The target, an RRM domain-containing protein from jawed vertebrates: MNKLYIGNLSENAAPSDLESIFKDGPFLVKTGYTFVDYPDESWALKAIEALSGKIELQGKPIEVEHSVPKRCHHSEHHQTDPI

The starting binder, a nanobody: DVQLVESGGGLVQPGGSLRLSCAASGFTSSNALESWFRQAPGKEREFIGAIRVRGGSPYYAVSEKGRFTISRDNSKNTLYLQMNSLRPEDTAVYYCAADDGNGKYPLPEDFQYWGQGTLVTVSS

Residues are numbered sequentially along each chain, not by an antibody scheme. All structures and binding effects here are computed by a model, not measured.

The site spans two helical stretches of the target, around S20 and from W43 to L51, and the loops after them. At the start, the binder's CDR2 loop meets the first stretch, its CDR3 loop meets the second, and its framework forms backbone hydrogen bonds with target K54 and E56.

## Step 1: G55->T and Y105->F

Binder G55 in CDR2 only grazes target S20, while Y105 in CDR3 rests on target Y38 and P39. What happens with G55->T and Y105->F?

Computed binding goes up, and this becomes the running best. T55 hydrogen-bonds to target S20 and touches target S16 and E19, while F105 settles on target W43. Either the added hydrogen bond or the new aromatic pairing could explain the gain.

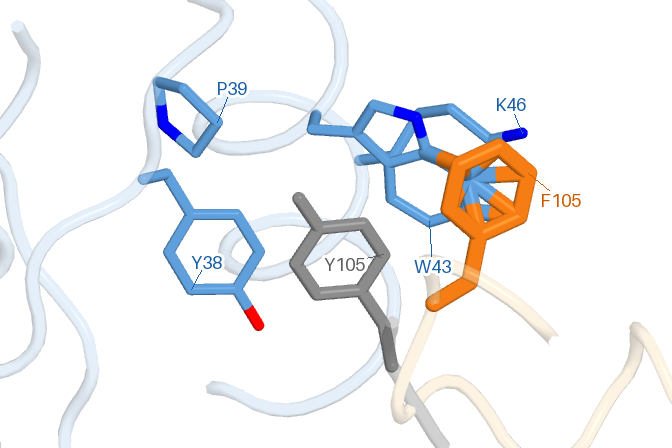
Y105->F beside target Y38, P39, W43 and K46, with the old side chain gray, the new one orange and target residues blue. Dashes in these pictures mark polar contacts in a single prediction; a bond that most other predictions lack is treated as absent in the text.

## Step 2: T55->A and F105->P

With T55 bonded to target S20 and F105 against target W43, how do the smaller side chains of T55->A and F105->P fare?

The pair is predicted to be harmless but no better, so the running best stays. A55 touches target E19 and S20, P105 still meets target W43, and binder R52 and S57 gain contacts. Compact nonpolar residues may suffice here, although the two effects could also cancel.

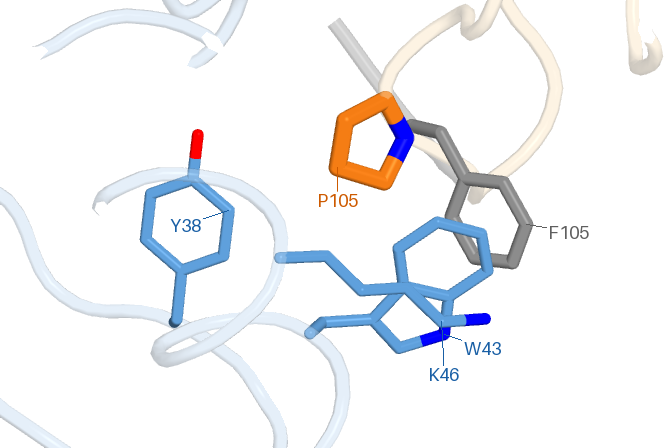
F105->P near target Y38, W43 and K46.

## Step 3: N102->D and G103->N

In CDR3, N102 and G103 both just brush target K23. What follows from N102->D and G103->N?

Predicted affinity increases, and both replacements join the running best. N103 now lies against target K23. D102 still hardly reaches that lysine, though its negative charge may attract it from a distance. In this design, binder F105 contacts target K46, A47 and L51 as well as W43.

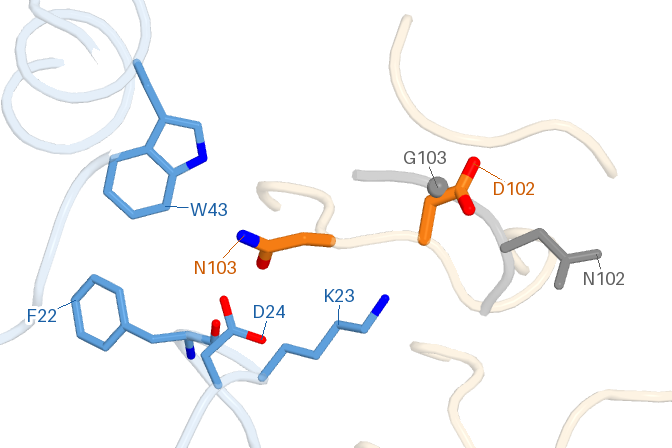
N102->D and G103->N near target F22, K23, D24 and W43, with the old binder laid onto the new pose.

## Step 4: N31->P and F105->Y

N31 in CDR1 skims target K23, and F105 covers the target's W43 patch. How does the design respond to N31->P and F105->Y?

It is expected to be a much weaker binder. P31 has no stable contact, and Y105 returns to target Y38 and P39. Tyrosine's hydroxyl may suit the largely nonpolar patch poorly, but proline could also distort CDR1.

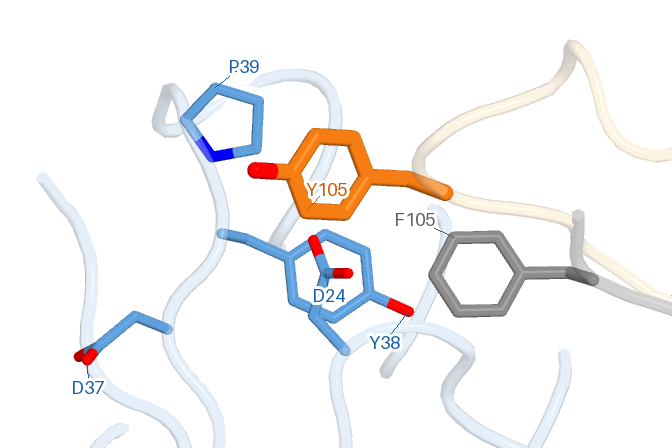
F105->Y near target D37, Y38 and P39, with the old binder overlaid on the new pose.

## Step 5: R52->A and Y59->G

In CDR2, R52 hydrogen-bonds to the backbone of target E19 and S20, while Y59 lies across target S20, I21 and I55. What do R52->A and Y59->G do?

Computed binding goes down sharply. A52 merely touches target E19, G59 makes a backbone hydrogen bond to target S20, and binder T55 and S57 lose their bonds to that serine. Removing two large side chains probably leaves CDR2 poorly supported.

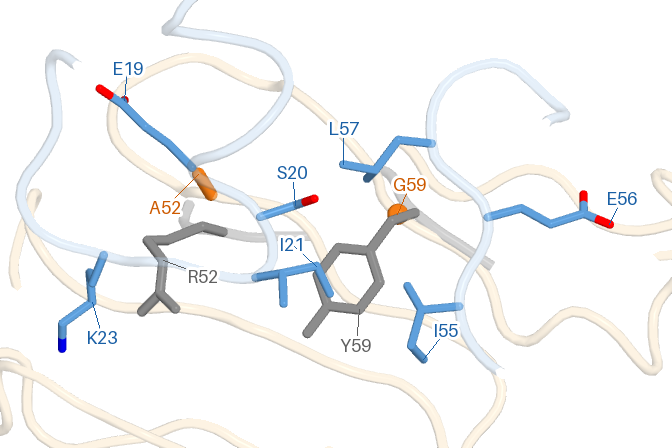
R52->A and Y59->G among target E19, S20, I21 and I55.

## Step 6: T55->N and F105->Y

T55 touches target E19 and bonds to target S20, and F105 occupies the target's W43 patch. Where do T55->N and F105->Y lead?

The result is far inferior by the score. N55 bonds instead to the backbone of target S16. Y105 keeps target W43 but trades the rest of the patch for target Y38 and P39. Either shift might be costly.

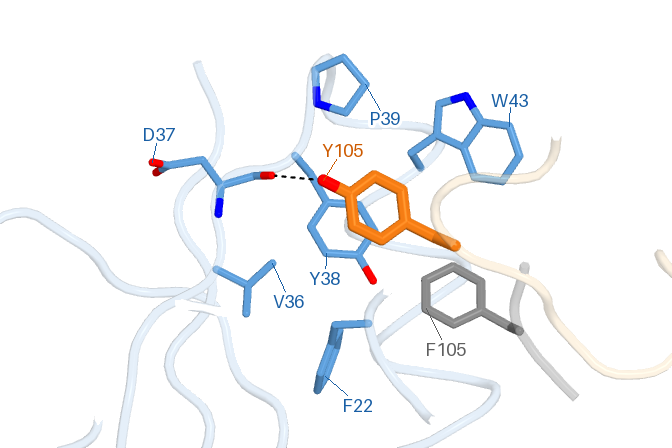
F105->Y near target Y38, P39 and W43, with the old binder superimposed on the new pose.

## Step 7: R52->D and Y59->M

R52 holds the target backbone, and Y59 covers target S20, I21 and I55. What comes of reversing a charge with R52->D and exchanging a ring for a flexible chain with Y59->M?

Predicted affinity decreases. M59 keeps both target isoleucines, as suits a hydrophobic residue, but D52 only leans on target S20. Aspartate cannot donate arginine's hydrogen bonds and may be repelled by target E19.

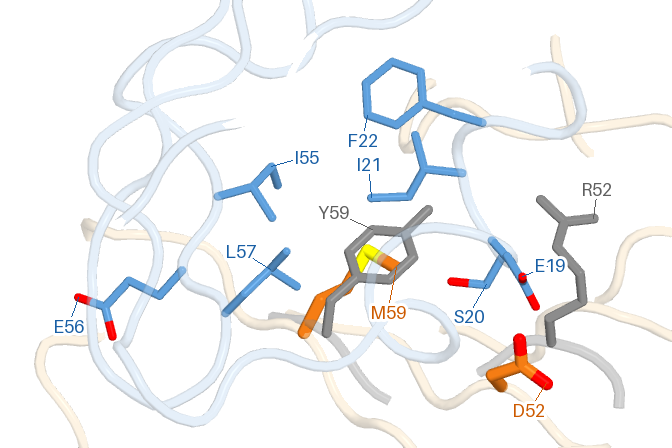
R52->D and Y59->M beside target E19, S20, I21 and I55.

## Step 8: N103->D and P106->L

Within CDR3, N103 contacts target K23 and P106 contacts target L51. What is the effect of N103->D with P106->L?

Together they are predicted to be harmful. D103 leaves the lysine for target W43, while L106 reaches target I55 as well as L51. A second acid beside binder D102, or the loss of proline's stiffness, may alter the loop's shape.

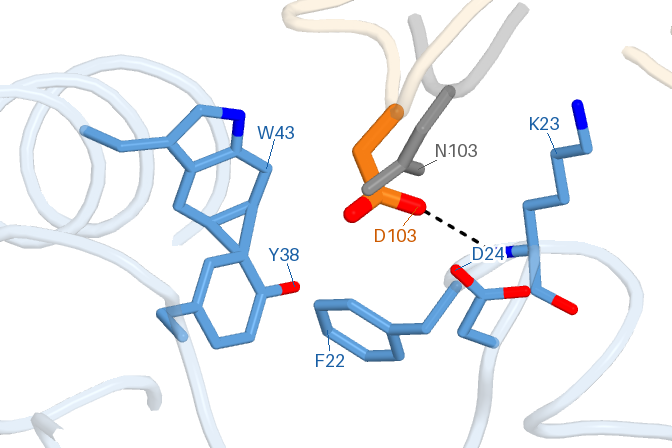
N103->D near target K23, D24 and W43.

## Step 9: R52->T and F105->Y

R52 bonds to target E19 and S20 on one helix, and F105 sits by target W43 on the other. How do R52->T and F105->Y play out?

Predicted affinity decreases steeply. T52 touches target S20 without those bonds, and Y105 again shifts toward target Y38 and P39. Both anchors seem disturbed, and a new salt bridge from binder D99 to target K23 does not make up for it.

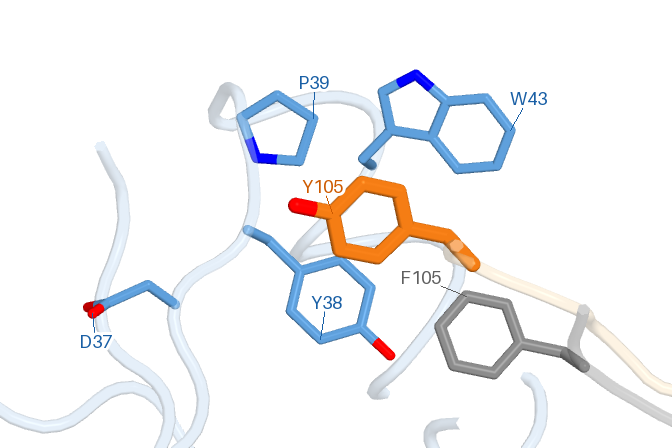
F105->Y beside target D37, Y38, P39 and W43, with the old binder placed on the new pose.

## Step 10: R52->W and D102->N

Besides its backbone bonds, R52 rests on target S20 and K23, while D102 lies at that lysine's fringe. What about R52->W with D102->N?

Computed binding goes down. W52 contacts target E19 and K23 without the bonds, N102 grazes target W43, and binder R54 loses its salt bridge to target E19. Bulk appears to be no substitute for arginine, though the charge removed at 102 may matter too.

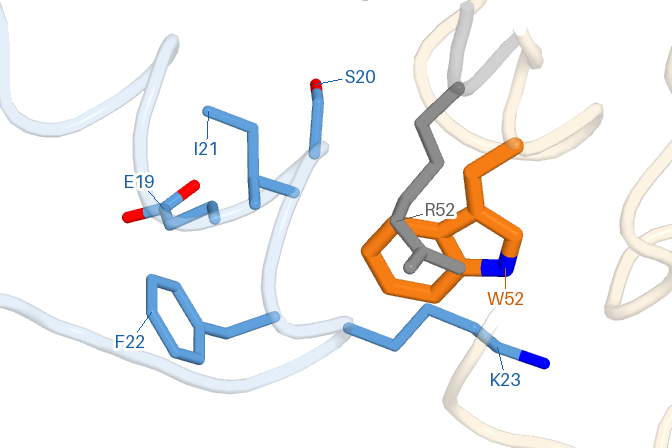
R52->W beside target E19, S20 and K23.

## Step 11: R54->N and Y59->T

In CDR2, R54 pairs with target E19 and bonds to the backbone of target K23, while Y59 spans target S20, I21 and I55. What do R54->N and Y59->T bring?

A much weaker binder is expected. The model cannot place it reliably, so there are no new contacts to interpret. Losing a salt bridge and a broad ring together is a plausible cause.

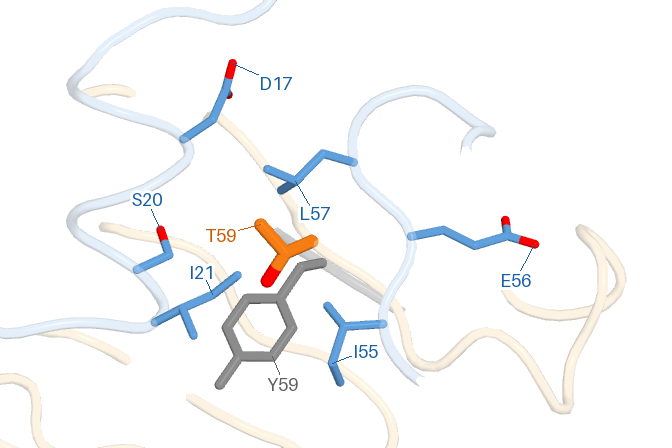
Y59->T with target S20, I21 and I55.

## Step 12: L33->N and K104->P

L33 in CDR1 scarcely meets target S20, and K104 in CDR3 scarcely meets target I21. Do L33->N and K104->P make a difference?

The design is inferior by the score. N33 stays peripheral, while P104 gains a backbone hydrogen bond with target K23 and touches target P39 and W43. Binder R52, however, loses its bond to target S20, so the new CDR3 contacts may come at CDR2's expense.

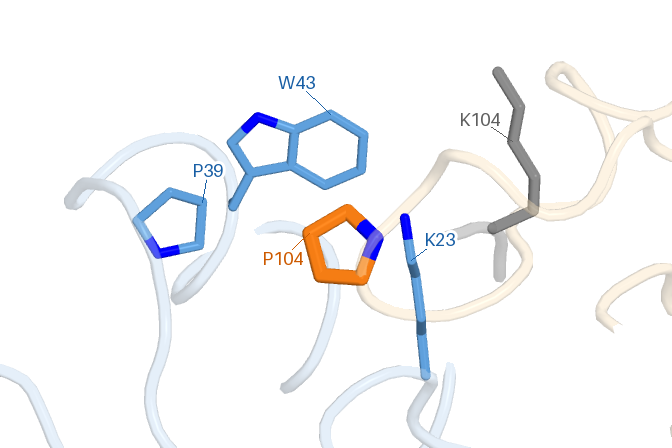
K104->P near target K23, P39 and W43, with the old binder overlaid on the new pose.

## Step 13: L33->I and D110->N

L33 is only marginally in touch with target S20, while D110 in CDR3 forms a salt bridge with target K46. How do L33->I and D110->N turn out?

Predicted affinity decreases. I33 is as marginal as the leucine, and the neutral N110 has no lasting contact with the target. The lost charge pair is the likelier cause, though it is not tested alone.

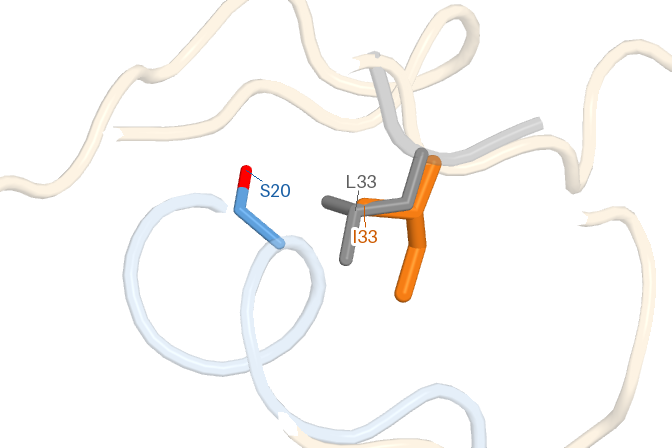
L33->I beside target S20.

## Step 14: R52->M and S57->N

R52 and its CDR2 neighbor S57 both hydrogen-bond to target S20, the serine through its backbone. What results from R52->M and S57->N?

Computed binding goes down, even though N57 keeps its backbone bond and adds bonds to target S16. M52 lies along target E19, S20 and K23, but lacks arginine's hydrogen-bonding tip, which is probably what this position needs.

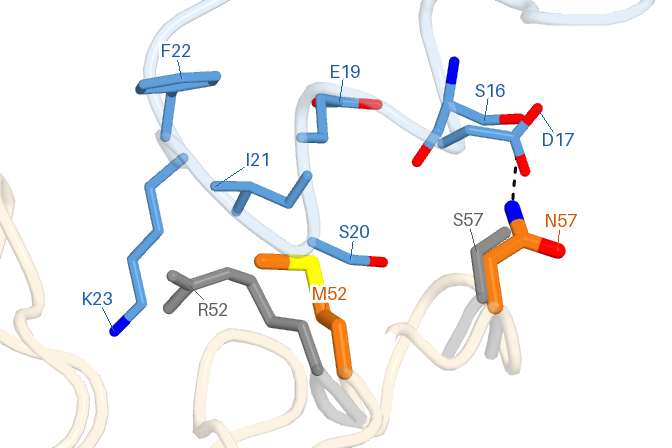
R52->M and S57->N among target S16, D17, E19, S20 and K23.

## Step 15: L33->Y and R52->H

L33 brushes target S20, where R52 grips the backbone. What if both become rings, through L33->Y and R52->H?

This is predicted to be very harmful. Y33 bonds to the backbone of target I21, but H52 only rests on target S20 and K23, and binder R54 loses its salt bridge. Histidine may be too short to reproduce arginine's bonds, and the rings may crowd CDR2.

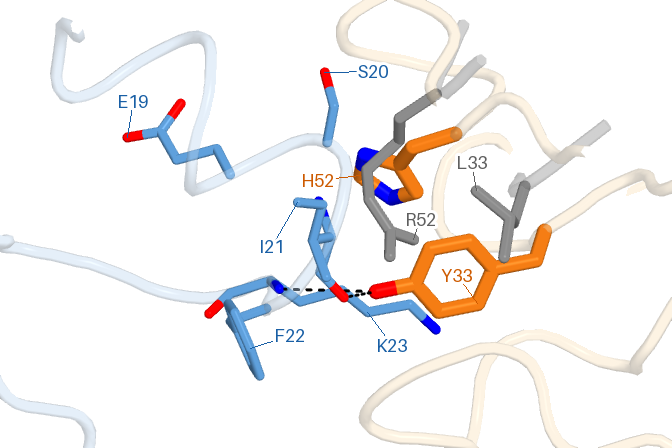
L33->Y and R52->H near target E19, S20, I21 and K23.

## Step 16: S57->T and P58->T

In CDR2, the backbone of S57 bonds to target S20, and P58 lightly touches target L57. Which way do S57->T and P58->T move the prediction?

Computed binding goes far down. T57 bonds to target D17 instead, and binder R52 loses its bond to target E19 and its contact with target K23. Two branched residues, one displacing a rigid proline, may reshape the loop.

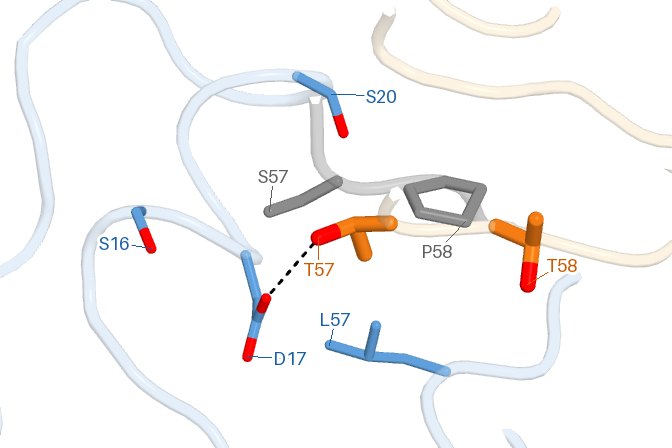
S57->T and P58->T beside target S16, D17, S20 and L57.

## Step 17: K104->P and F105->Y

K104 hardly reaches target I21, while F105 meets target W43, K46, A47 and L51. How does K104->P combine with F105->Y?

The design is expected to be a weaker binder. P104 and Y105 each contact only target W43. As with the other tyrosine variants, the ring misses the rest of the patch, which likely contributes.

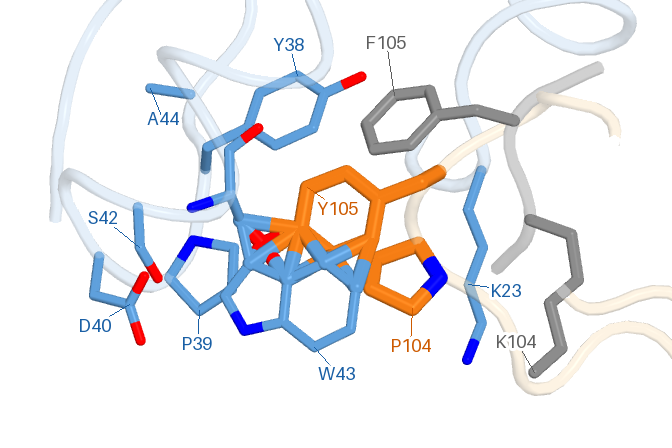
K104->P and F105->Y near target K23, Y38, P39 and W43.

## The resulting design

The overall best comes from step 3 and carries G55->T, N102->D, G103->N and Y105->F. It is far superior to the start by the score, and its interface is predicted with moderate confidence.

Its sequence: DVQLVESGGGLVQPGGSLRLSCAASGFTSSNALESWFRQAPGKEREFIGAIRVRTGSPYYAVSEKGRFTISRDNSKNTLYLQMNSLRPEDTAVYYCAADDGDNKFPLPEDFQYWGQGTLVTVSS

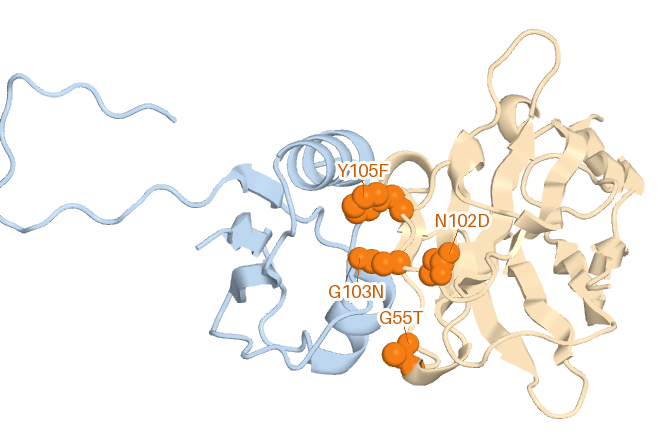
The final complex, with the target pale blue, the binder pale orange and the side chains that differ from the start as orange spheres.

## What this target wants

In CDR2, the predictions favor arginine at 52 to bond to the backbone of target E19 and S20, arginine at 54 to pair with target E19, and a large side chain such as tyrosine at 59 over target I21 and I55. A small residue suits 55, where threonine bonds to target S20. Framework Y60 and V62 hold the backbone of target E56 and K54, though neither is varied.

In CDR3, they favor a nonpolar residue at 105 against target W43, the D102 and N103 pair near target K23, and an acid at 110 facing target K46.

They disfavor designs that put tyrosine at binder position 105, replace R52 or give up either salt bridge, and they suggest caution with the prolines at 58 and 106. Because replacements always come in pairs here, each single-position preference is an inference. Extra contacts repeatedly fail to raise computed binding when existing anchors are lost, so the predictions favor preserving those anchors first.